# Review of nanobody variants against a DUF2188 domain-containing protein

The target was a DUF2188 domain-containing protein from Luteibacter anthropi.

Target sequence: MSPIFIFYPEINGRSWRVLVSGGKKTEFAKEGQAVAFAMSSAETLKRRGRAVKVFKESLAGHWVQLPIPVSSTQLPLGG

Starting nanobody, numbered sequentially along the chain: DVQLVESGGGLVQPGGSLRLSCAASESIFSIDILAWYRQGPGEQRELVAVIMDEDEPWYADSVKGRFTISRDNAKNMVYLLMSNLRPEDTAVYYCNRGSNGPWGQGTQVTVSS

This is the structural model for those sequences.
Amino acid sequence: MSPIFIFYPEINGRSWRVLVSGGKKTEFAKEGQAVAFAMSSAETLKRRGRAVKVFKESLAGHWVQLPIPVSSTQLPLGG
Amino acid sequence: DVQLVESGGGLVQPGGSLRLSCAASESIFSIDILAWYRQGPGEQRELVAVIMDEDEPWYADSVKGRFTISRDNAKNMVYLLMSNLRPEDTAVYYCNRGSNGPWGQGTQVTVSS
């Protein structure tokens, strides 16, 4: 299973960080950008036959699993 | 808030082993994800290993096959067993439930020939 982690910004930071299994950390200014990148990455891994789960960190420090859409190409708004 | 205190670091030769411990101040039974991070000299803190309740543990590629994360909910402990240590594993190691502080003091691991 290939997890994708979306990290809440650090106390004094403003960037959302996304870690894709086996990949590099990527930083985003906004939550929506980080989530979109994570879902695009998840779709790519699923197309390669990998089991994938996306986890997002809440403000309270809890990890929440996000559902992965099965629909169209992962492009920004209307794709 | 749960407090996490790291211990078990030290000086070891390349190829050596250490087991790091992370003691929690209260029950971690309901905490789904716990992790080890490390920060080397002049580097940003990086995620090393993650233990998840319903899935197999995850490891960064640089440590996969050499490090093992585990937890003991009854003792409120998280462990990192490190084997076949390399100089690039030299860092301060931290445990946390996320990446958004507070961070403990950490435990120093030094791998030197």

All structures and binding effects described here were predicted by computation, and none was measured experimentally.

## Tryptophan 58 to aspartate

Changing the binder's tryptophan 58 to aspartate, in CDR2, had a negative predicted effect. Trp58 had rested against the target's Pro3, Phe5 and Leu19 and hydrogen-bonded to its Ser21. The variant could not be placed reliably on the target, but a short, charged side chain was probably a poor substitute for a broad ring on these nonpolar strand residues. The starting design remained the current lead.

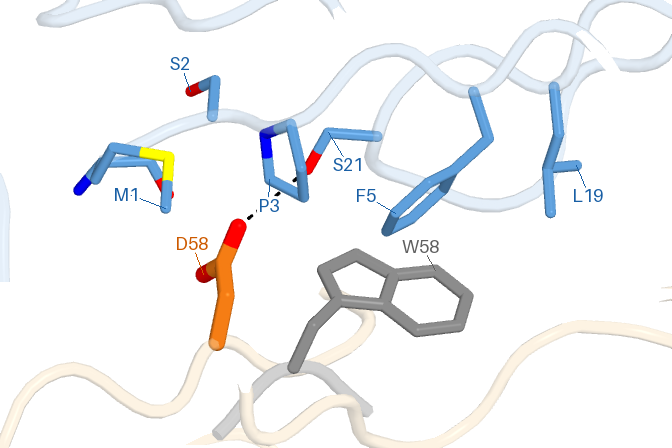
Tryptophan 58 to aspartate, with the old side chain in gray, the new one in orange and target residues, including Pro3, Phe5, Leu19 and Ser21, in blue. In every panel, a dashed line is a polar contact in that particular model; the text goes by what most predictions agree on, which may be fewer bonds.

## Aspartate 55 to arginine

The variant with aspartate 55 to arginine, also in CDR2, scored below the current lead. Asp55 had touched the target's Met1 and formed a salt bridge with its Lys53. No dependable pose emerged for the variant. The likely cost was the loss of that charge pair, with a positive group now put near the lysine.

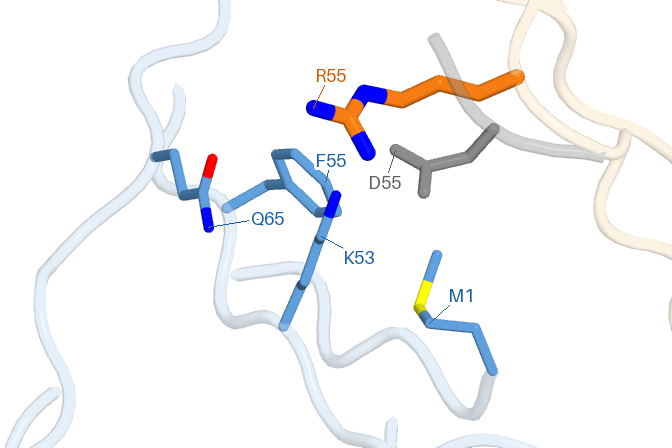
Aspartate 55 to arginine, with the variant laid onto the earlier design's pose near target Met1, Lys53 and Phe55.

## Asparagine 100 to threonine

Editing asparagine 100 to threonine, in CDR3, brought a predicted gain. Asn100 had hydrogen-bonded to the backbone of the target's Ile11. Thr100 instead lay against target Tyr8 and Glu57, bonded to Glu57 through both backbone and side chain, and reached the backbone of Leu59 with another hydrogen bond. Threonine offers a methyl for packing beside a hydroxyl for bonding, which seemed to suit this mixed surface. The variant became the current lead.

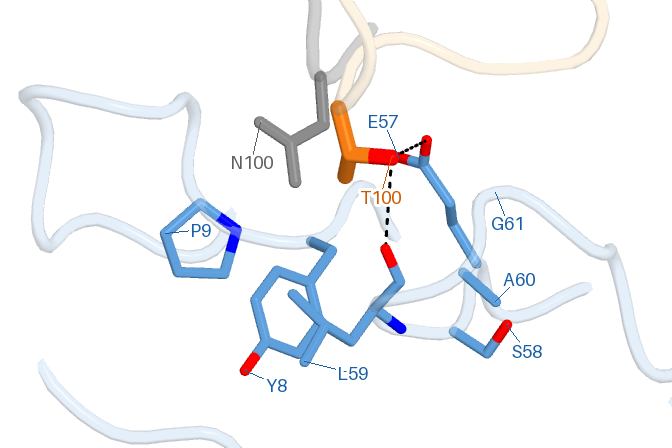
Asparagine 100 to threonine, shown with target Tyr8, Glu57, Ser58 and Leu59.

## Aspartate 55 to glutamine

A predicted loss followed from aspartate 55 to glutamine, and the binding geometry was left uncertain. Glutamine is polar but neutral, so it could not reproduce the salt bridge to the target's Lys53. Together with the arginine result, this suggested that the negative charge itself was useful. Asp55 stayed.

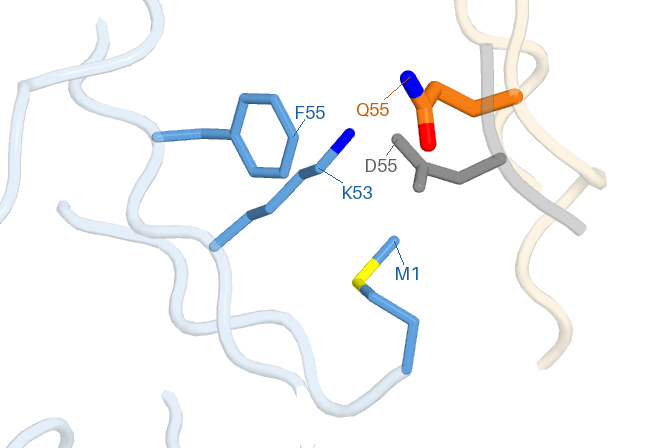
Aspartate 55 to glutamine beside target Met1, Lys53 and Phe55.

## Isoleucine 33 to proline and arginine 97 to glutamate

Pairing isoleucine 33 to proline in CDR1 with arginine 97 to glutamate in CDR3 had a strongly negative predicted effect. Ile33 had sat against the target's Phe55 and Trp63. Arg97 had hydrogen-bonded to target Gly61 and His62, and through its own backbone to Trp63. The variant had no trustworthy pose. Proline may have distorted CDR1, or the charge reversal may have upset CDR3, but the two could not be separated. Neither edit was kept.

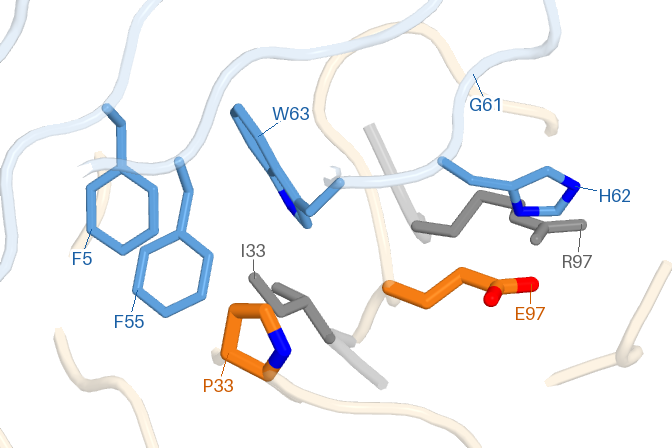
Isoleucine 33 to proline and arginine 97 to glutamate, with target Phe55, Gly61, His62 and Trp63.

## Methionine 52 to phenylalanine and serine 99 to threonine

Combining methionine 52 to phenylalanine in CDR2 with serine 99 to threonine in CDR3 produced a large predicted gain. Met52 had touched the target's Met1 and Phe55, and Phe52 extended that coverage to Pro3 and Phe5, plausibly because a flat ring fitted the hydrophobic patch more fully. Thr99 preserved the serine's contact with target Phe7 and its hydrogen bonds to Glu57.

Elsewhere, the binder's Gly98 and Thr100 gained hydrogen bonds to the backbone of target Gly61 and Ser58, respectively, while framework Leu47 lost touch with target Leu19. This variant alone could not apportion the credit, and both edits entered the current lead.

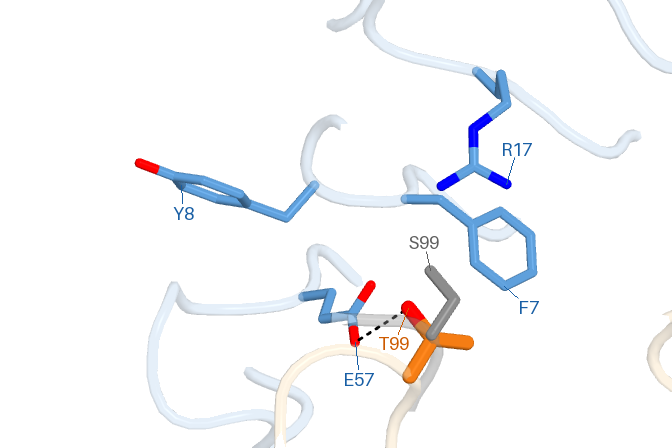
Serine 99 to threonine, shown with target Phe7, Tyr8, Arg17 and Glu57.

## Glycine 98 to serine

With glycine 98 to serine in CDR3, the design scored above the current lead. Gly98 had offered only a backbone hydrogen bond to the target's Gly61. Ser98 nestled against target Glu57, His62 and Trp63 and hydrogen-bonded to the backbone of Gly61 and His62, so a small hydroxyl side chain apparently made use of vacant space.

The binder's Thr100 gained contact with target Ser58 but gave up its bond to Leu59 and its backbone bond to Glu57, and Arg97 lost its hydrogen bond to target His62. The edit was carried forward.

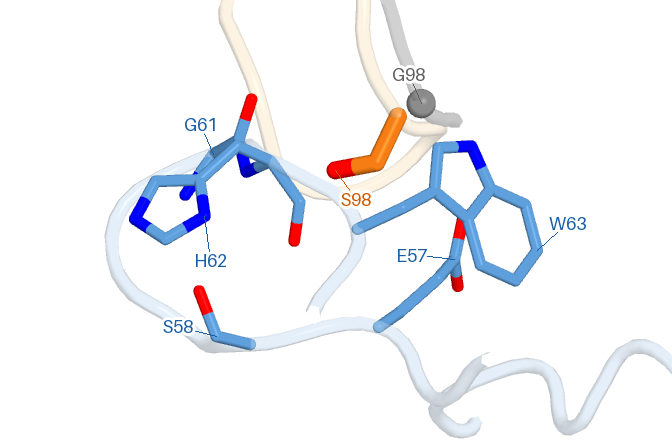
Glycine 98 to serine among target Glu57, Gly61, His62 and Trp63.

## Phenylalanine 52 to methionine

The predicted effect of reverting phenylalanine 52 to methionine was negative. Met52 still reached the target's Met1 and Phe55 but no longer covered Pro3 and Phe5, and added contact between the binder's Asp55 and target Lys53 did not compensate. This isolated a benefit from Phe52, which was retained, while leaving the contribution of Thr99 unknown.

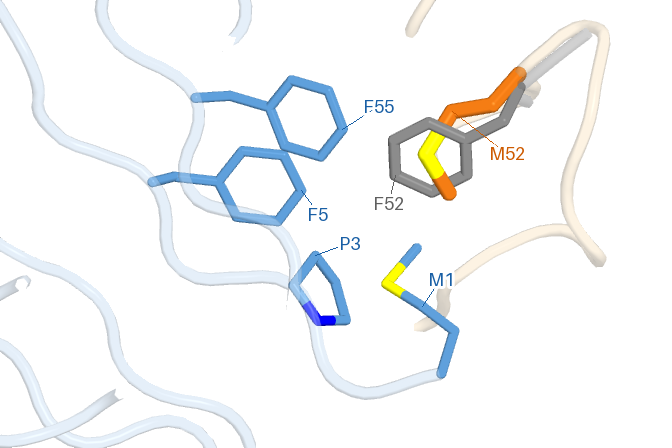
Phenylalanine 52 to methionine against target Met1, Pro3, Phe5 and Phe55.

## Valine 50 to isoleucine

The variant carrying valine 50 to isoleucine in CDR2 scored far below the current lead. Both side chains touched the target's Phe5, so the contacts did not explain the result. The extra carbon may have crowded a close fit. Val50 stayed.

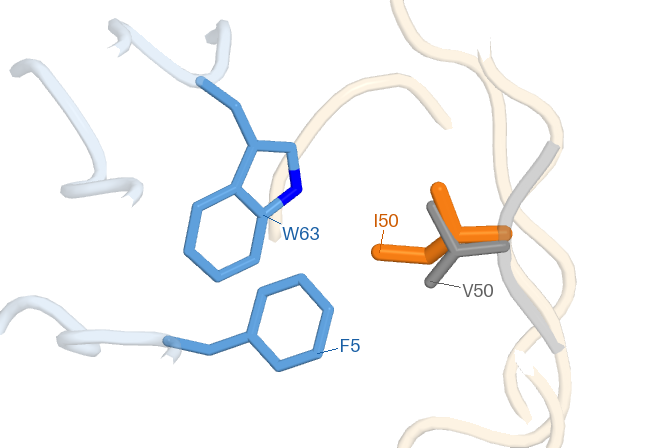
Valine 50 to isoleucine near target Phe5 and Trp63.

## Isoleucine 33 to arginine and threonine 100 to valine

Together, isoleucine 33 to arginine and threonine 100 to valine gave a large predicted loss. Arg33 still lay against the target's Phe55 and Trp63 and added a hydrogen bond to the Trp63 backbone. Val100 kept contact with target Tyr8 and Glu57 and touched Leu59 in place of Ser58, but it lacked the threonine's hydrogen bonds to the Ser58 and Gly61 backbone. The binder's Ser98 gained contact with Gly61.

The missing hydroxyl, a charge placed against aromatic rings, or both could have been responsible. The pair was dropped.

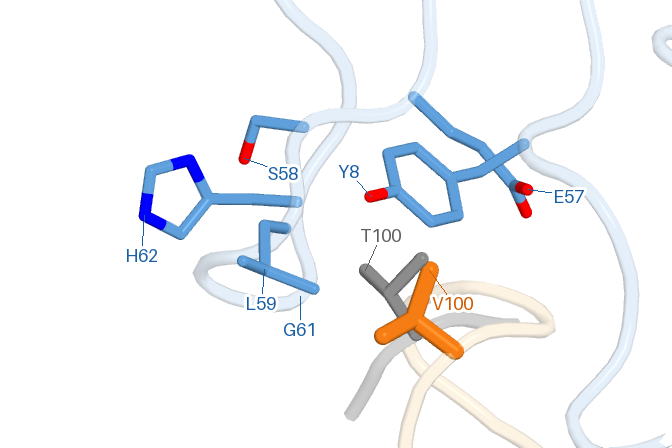
Threonine 100 to valine, shown with target Tyr8, Glu57, Ser58, Leu59 and Gly61.

## Threonine 100 to arginine

For threonine 100 to arginine, the predicted effect was strongly negative. Arg100 touched the target's Tyr8, Glu57 and Gly61 and hydrogen-bonded to the Pro9 backbone and, through its own backbone, to Glu57. The threonine's bonds to target Ser58 and Gly61 disappeared. The binder's Ser98 gained contact with Gly61, but both it and Arg97 lost hold of target His62. The long side chain seemed to have unsettled its CDR3 neighbors, and Thr100 was kept.

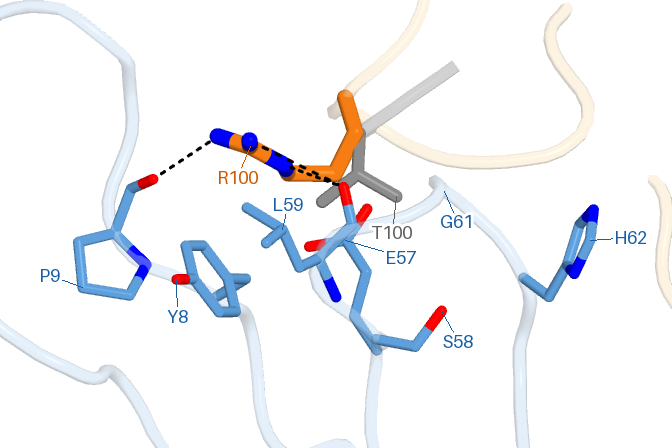
Threonine 100 to arginine among target Tyr8, Pro9, Glu57, Gly61 and His62.

## Tryptophan 58 to glutamine

Changing tryptophan 58 to glutamine led to a large predicted loss, and the variant could not be positioned with confidence. In the current lead, Trp58 covered the target's Pro3, Phe5 and Leu19. A neutral polar replacement had now lost ground, as the charged one had, which pointed to a need for the large hydrophobic ring. Trp58 remained.

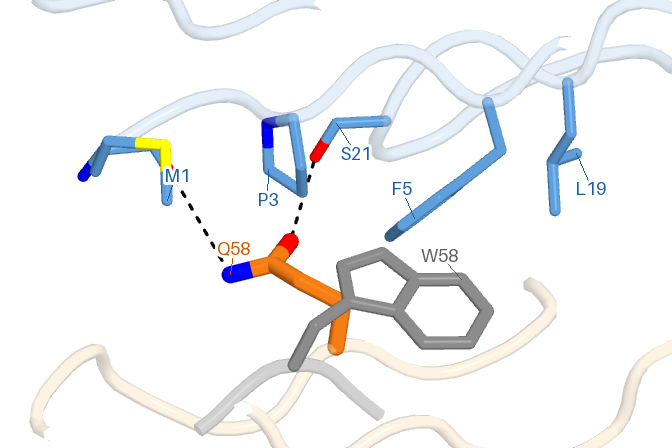
Tryptophan 58 to glutamine beside target Pro3, Phe5 and Leu19.

## Serine 98 to proline

The edit of serine 98 to proline scored well below the current lead. Pro98 touched the target's Phe5 and Trp63, without the serine's contact with Glu57 or its bonds to the Gly61 and His62 backbone. The binder's Arg97 lost its links to target His62 and Trp63, and Leu47 left target Phe5, although Asp55 gained contact with Lys53. Proline has no hydroxyl or backbone NH and restricts loop shape, any of which could have mattered. It was not adopted.

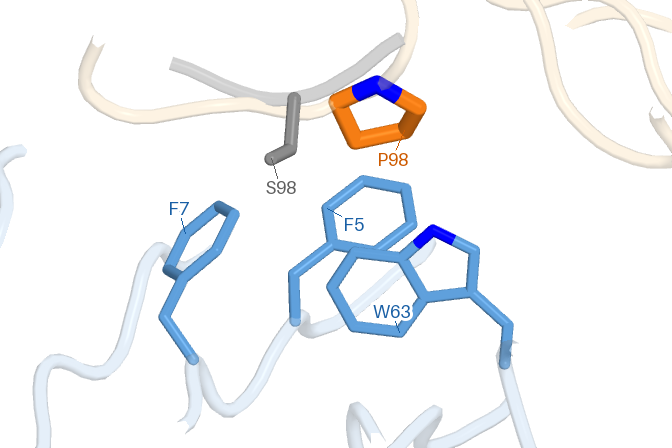
Serine 98 to proline, with the old binder laid onto the new pose near target Phe5, Phe7 and Trp63.

## Arginine 97 to asparagine

A large predicted loss came from arginine 97 to asparagine. Arg97 had leaned on the target's His62 and made a backbone hydrogen bond to Trp63. Asparagine could in principle make the same backbone bond, so the arginine side chain probably mattered for its reach or for supporting the loop. With no reliable pose for the variant, the cause stayed uncertain. Arg97 was retained.

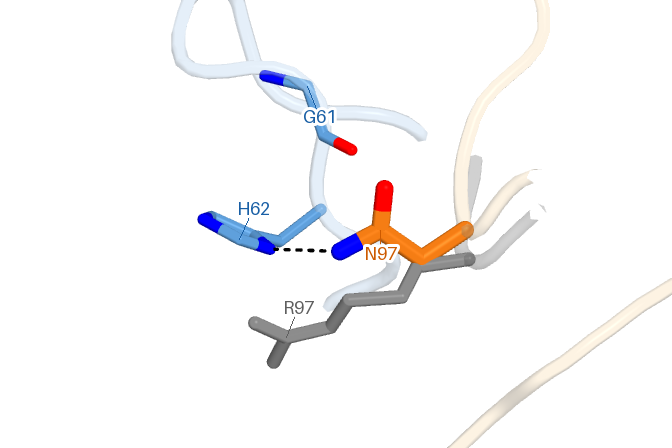
Arginine 97 to asparagine next to target Gly61 and His62.

## Serine 98 to methionine

Serine 98 to methionine also had a strongly negative predicted effect. The pose shifted, and Met98 met the target's Phe5 and Trp63 while the hydrogen bonds to Gly61 and His62 vanished. The binder's Leu47, Arg97 and Thr100 lost contact with target Phe7, His62 and Tyr8, respectively. A long nonpolar side chain apparently could not occupy the serine's niche, and the current lead was unchanged.

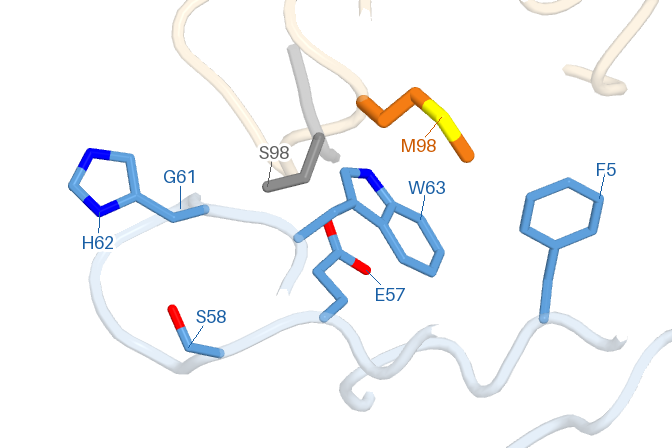
Serine 98 to methionine, shown with target Phe5, Glu57, Gly61, His62 and Trp63.

## Serine 98 to threonine

The variant with serine 98 to threonine scored below the current lead. Thr98 stayed against the target's Glu57, His62 and Trp63 and also touched Gly61, yet it did not make the serine's hydrogen bonds. The binder's Thr100 also lost its contact with target Ser58 and its bond to Gly61. The added methyl may have kept the hydroxyl from lining up with the target backbone. Ser98 stayed.

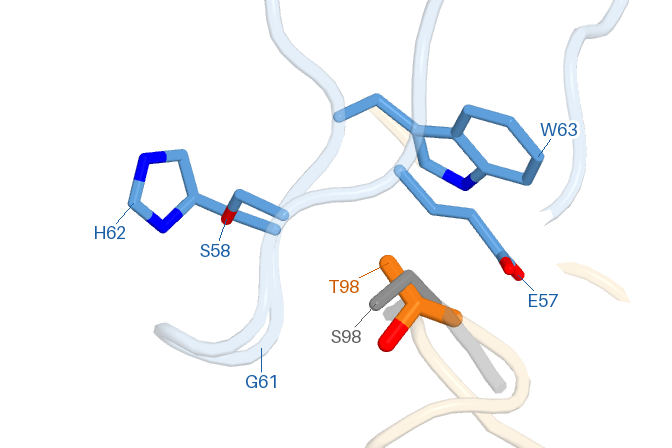
Serine 98 to threonine among target Glu57, Ser58, Gly61, His62 and Trp63.

## Isoleucine 33 to valine and arginine 97 to histidine

Making isoleucine 33 to valine alongside arginine 97 to histidine resulted in a large predicted loss, with no credible pose. Valine offered less reach toward the target's Phe55 and Trp63, while histidine replaced the long, charged side chain beside target His62. The asparagine variant made position 97 a plausible cause, but neither edit was tested alone. Both were discarded.

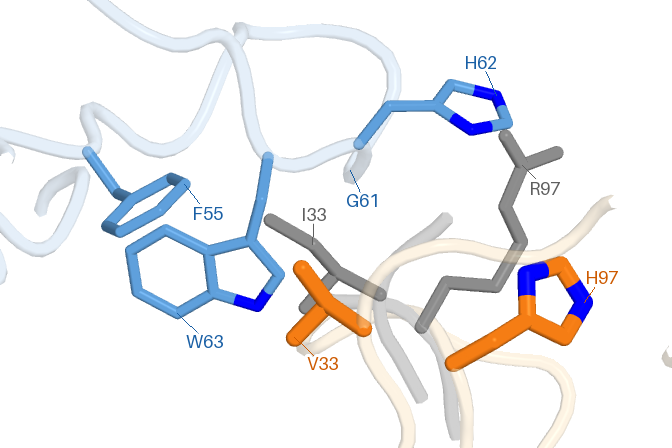
Isoleucine 33 to valine and arginine 97 to histidine, with target Phe55, Gly61, His62 and Trp63.

## The final design and what the predictions favored

The best design carried methionine 52 to phenylalanine, glycine 98 to serine, serine 99 to threonine and asparagine 100 to threonine. It scored far above the starting nanobody, and its interface was predicted with confidence.

Final sequence: DVQLVESGGGLVQPGGSLRLSCAASESIFSIDILAWYRQGPGEQRELVAVIFDEDEPWYADSVKGRFTISRDNAKNMVYLLMSNLRPEDTAVYYCNRSTTGPWGQGTQVTVSS

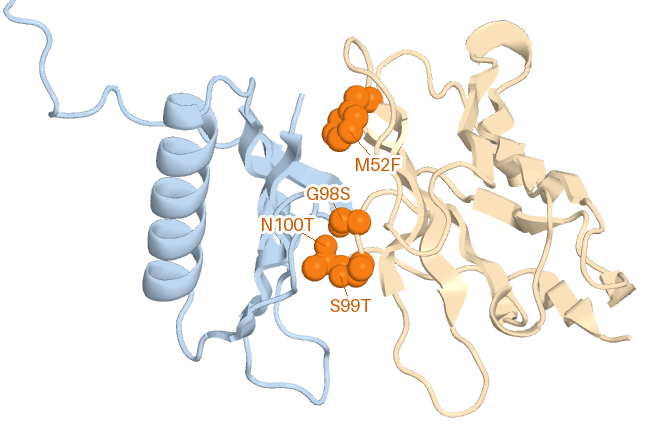
The whole final complex, with the target in pale blue, the binder in pale orange and the side chains that differ from the start as orange spheres.

The predictions favored hydrophobic cover for the target's strand residues Pro3, Phe5, Phe7, Leu19, Phe55 and Trp63. Aromatic rings at binder positions 52 and 58 supplied much of it, with Val50 against Phe5 and a negative charge at binder position 55 paired with target Lys53. The binder's Ile33 and Leu47 completed the cover, although Ile33 was edited only in pairs and Leu47 never.

Along the target's stretch from Glu57 to Trp63, the predictions favored Arg97 followed by small hydroxyl side chains in CDR3. Ser98 and Thr100 bonded to the target backbone, while position 99 bonded to Glu57 as either serine or threonine. The changes to avoid, by these predictions, were polar replacements for Trp58, removal of the charge at 55, shortening of Arg97, a long side chain at 100, and added bulk at 50 or 98, where even one extra carbon brought a predicted loss.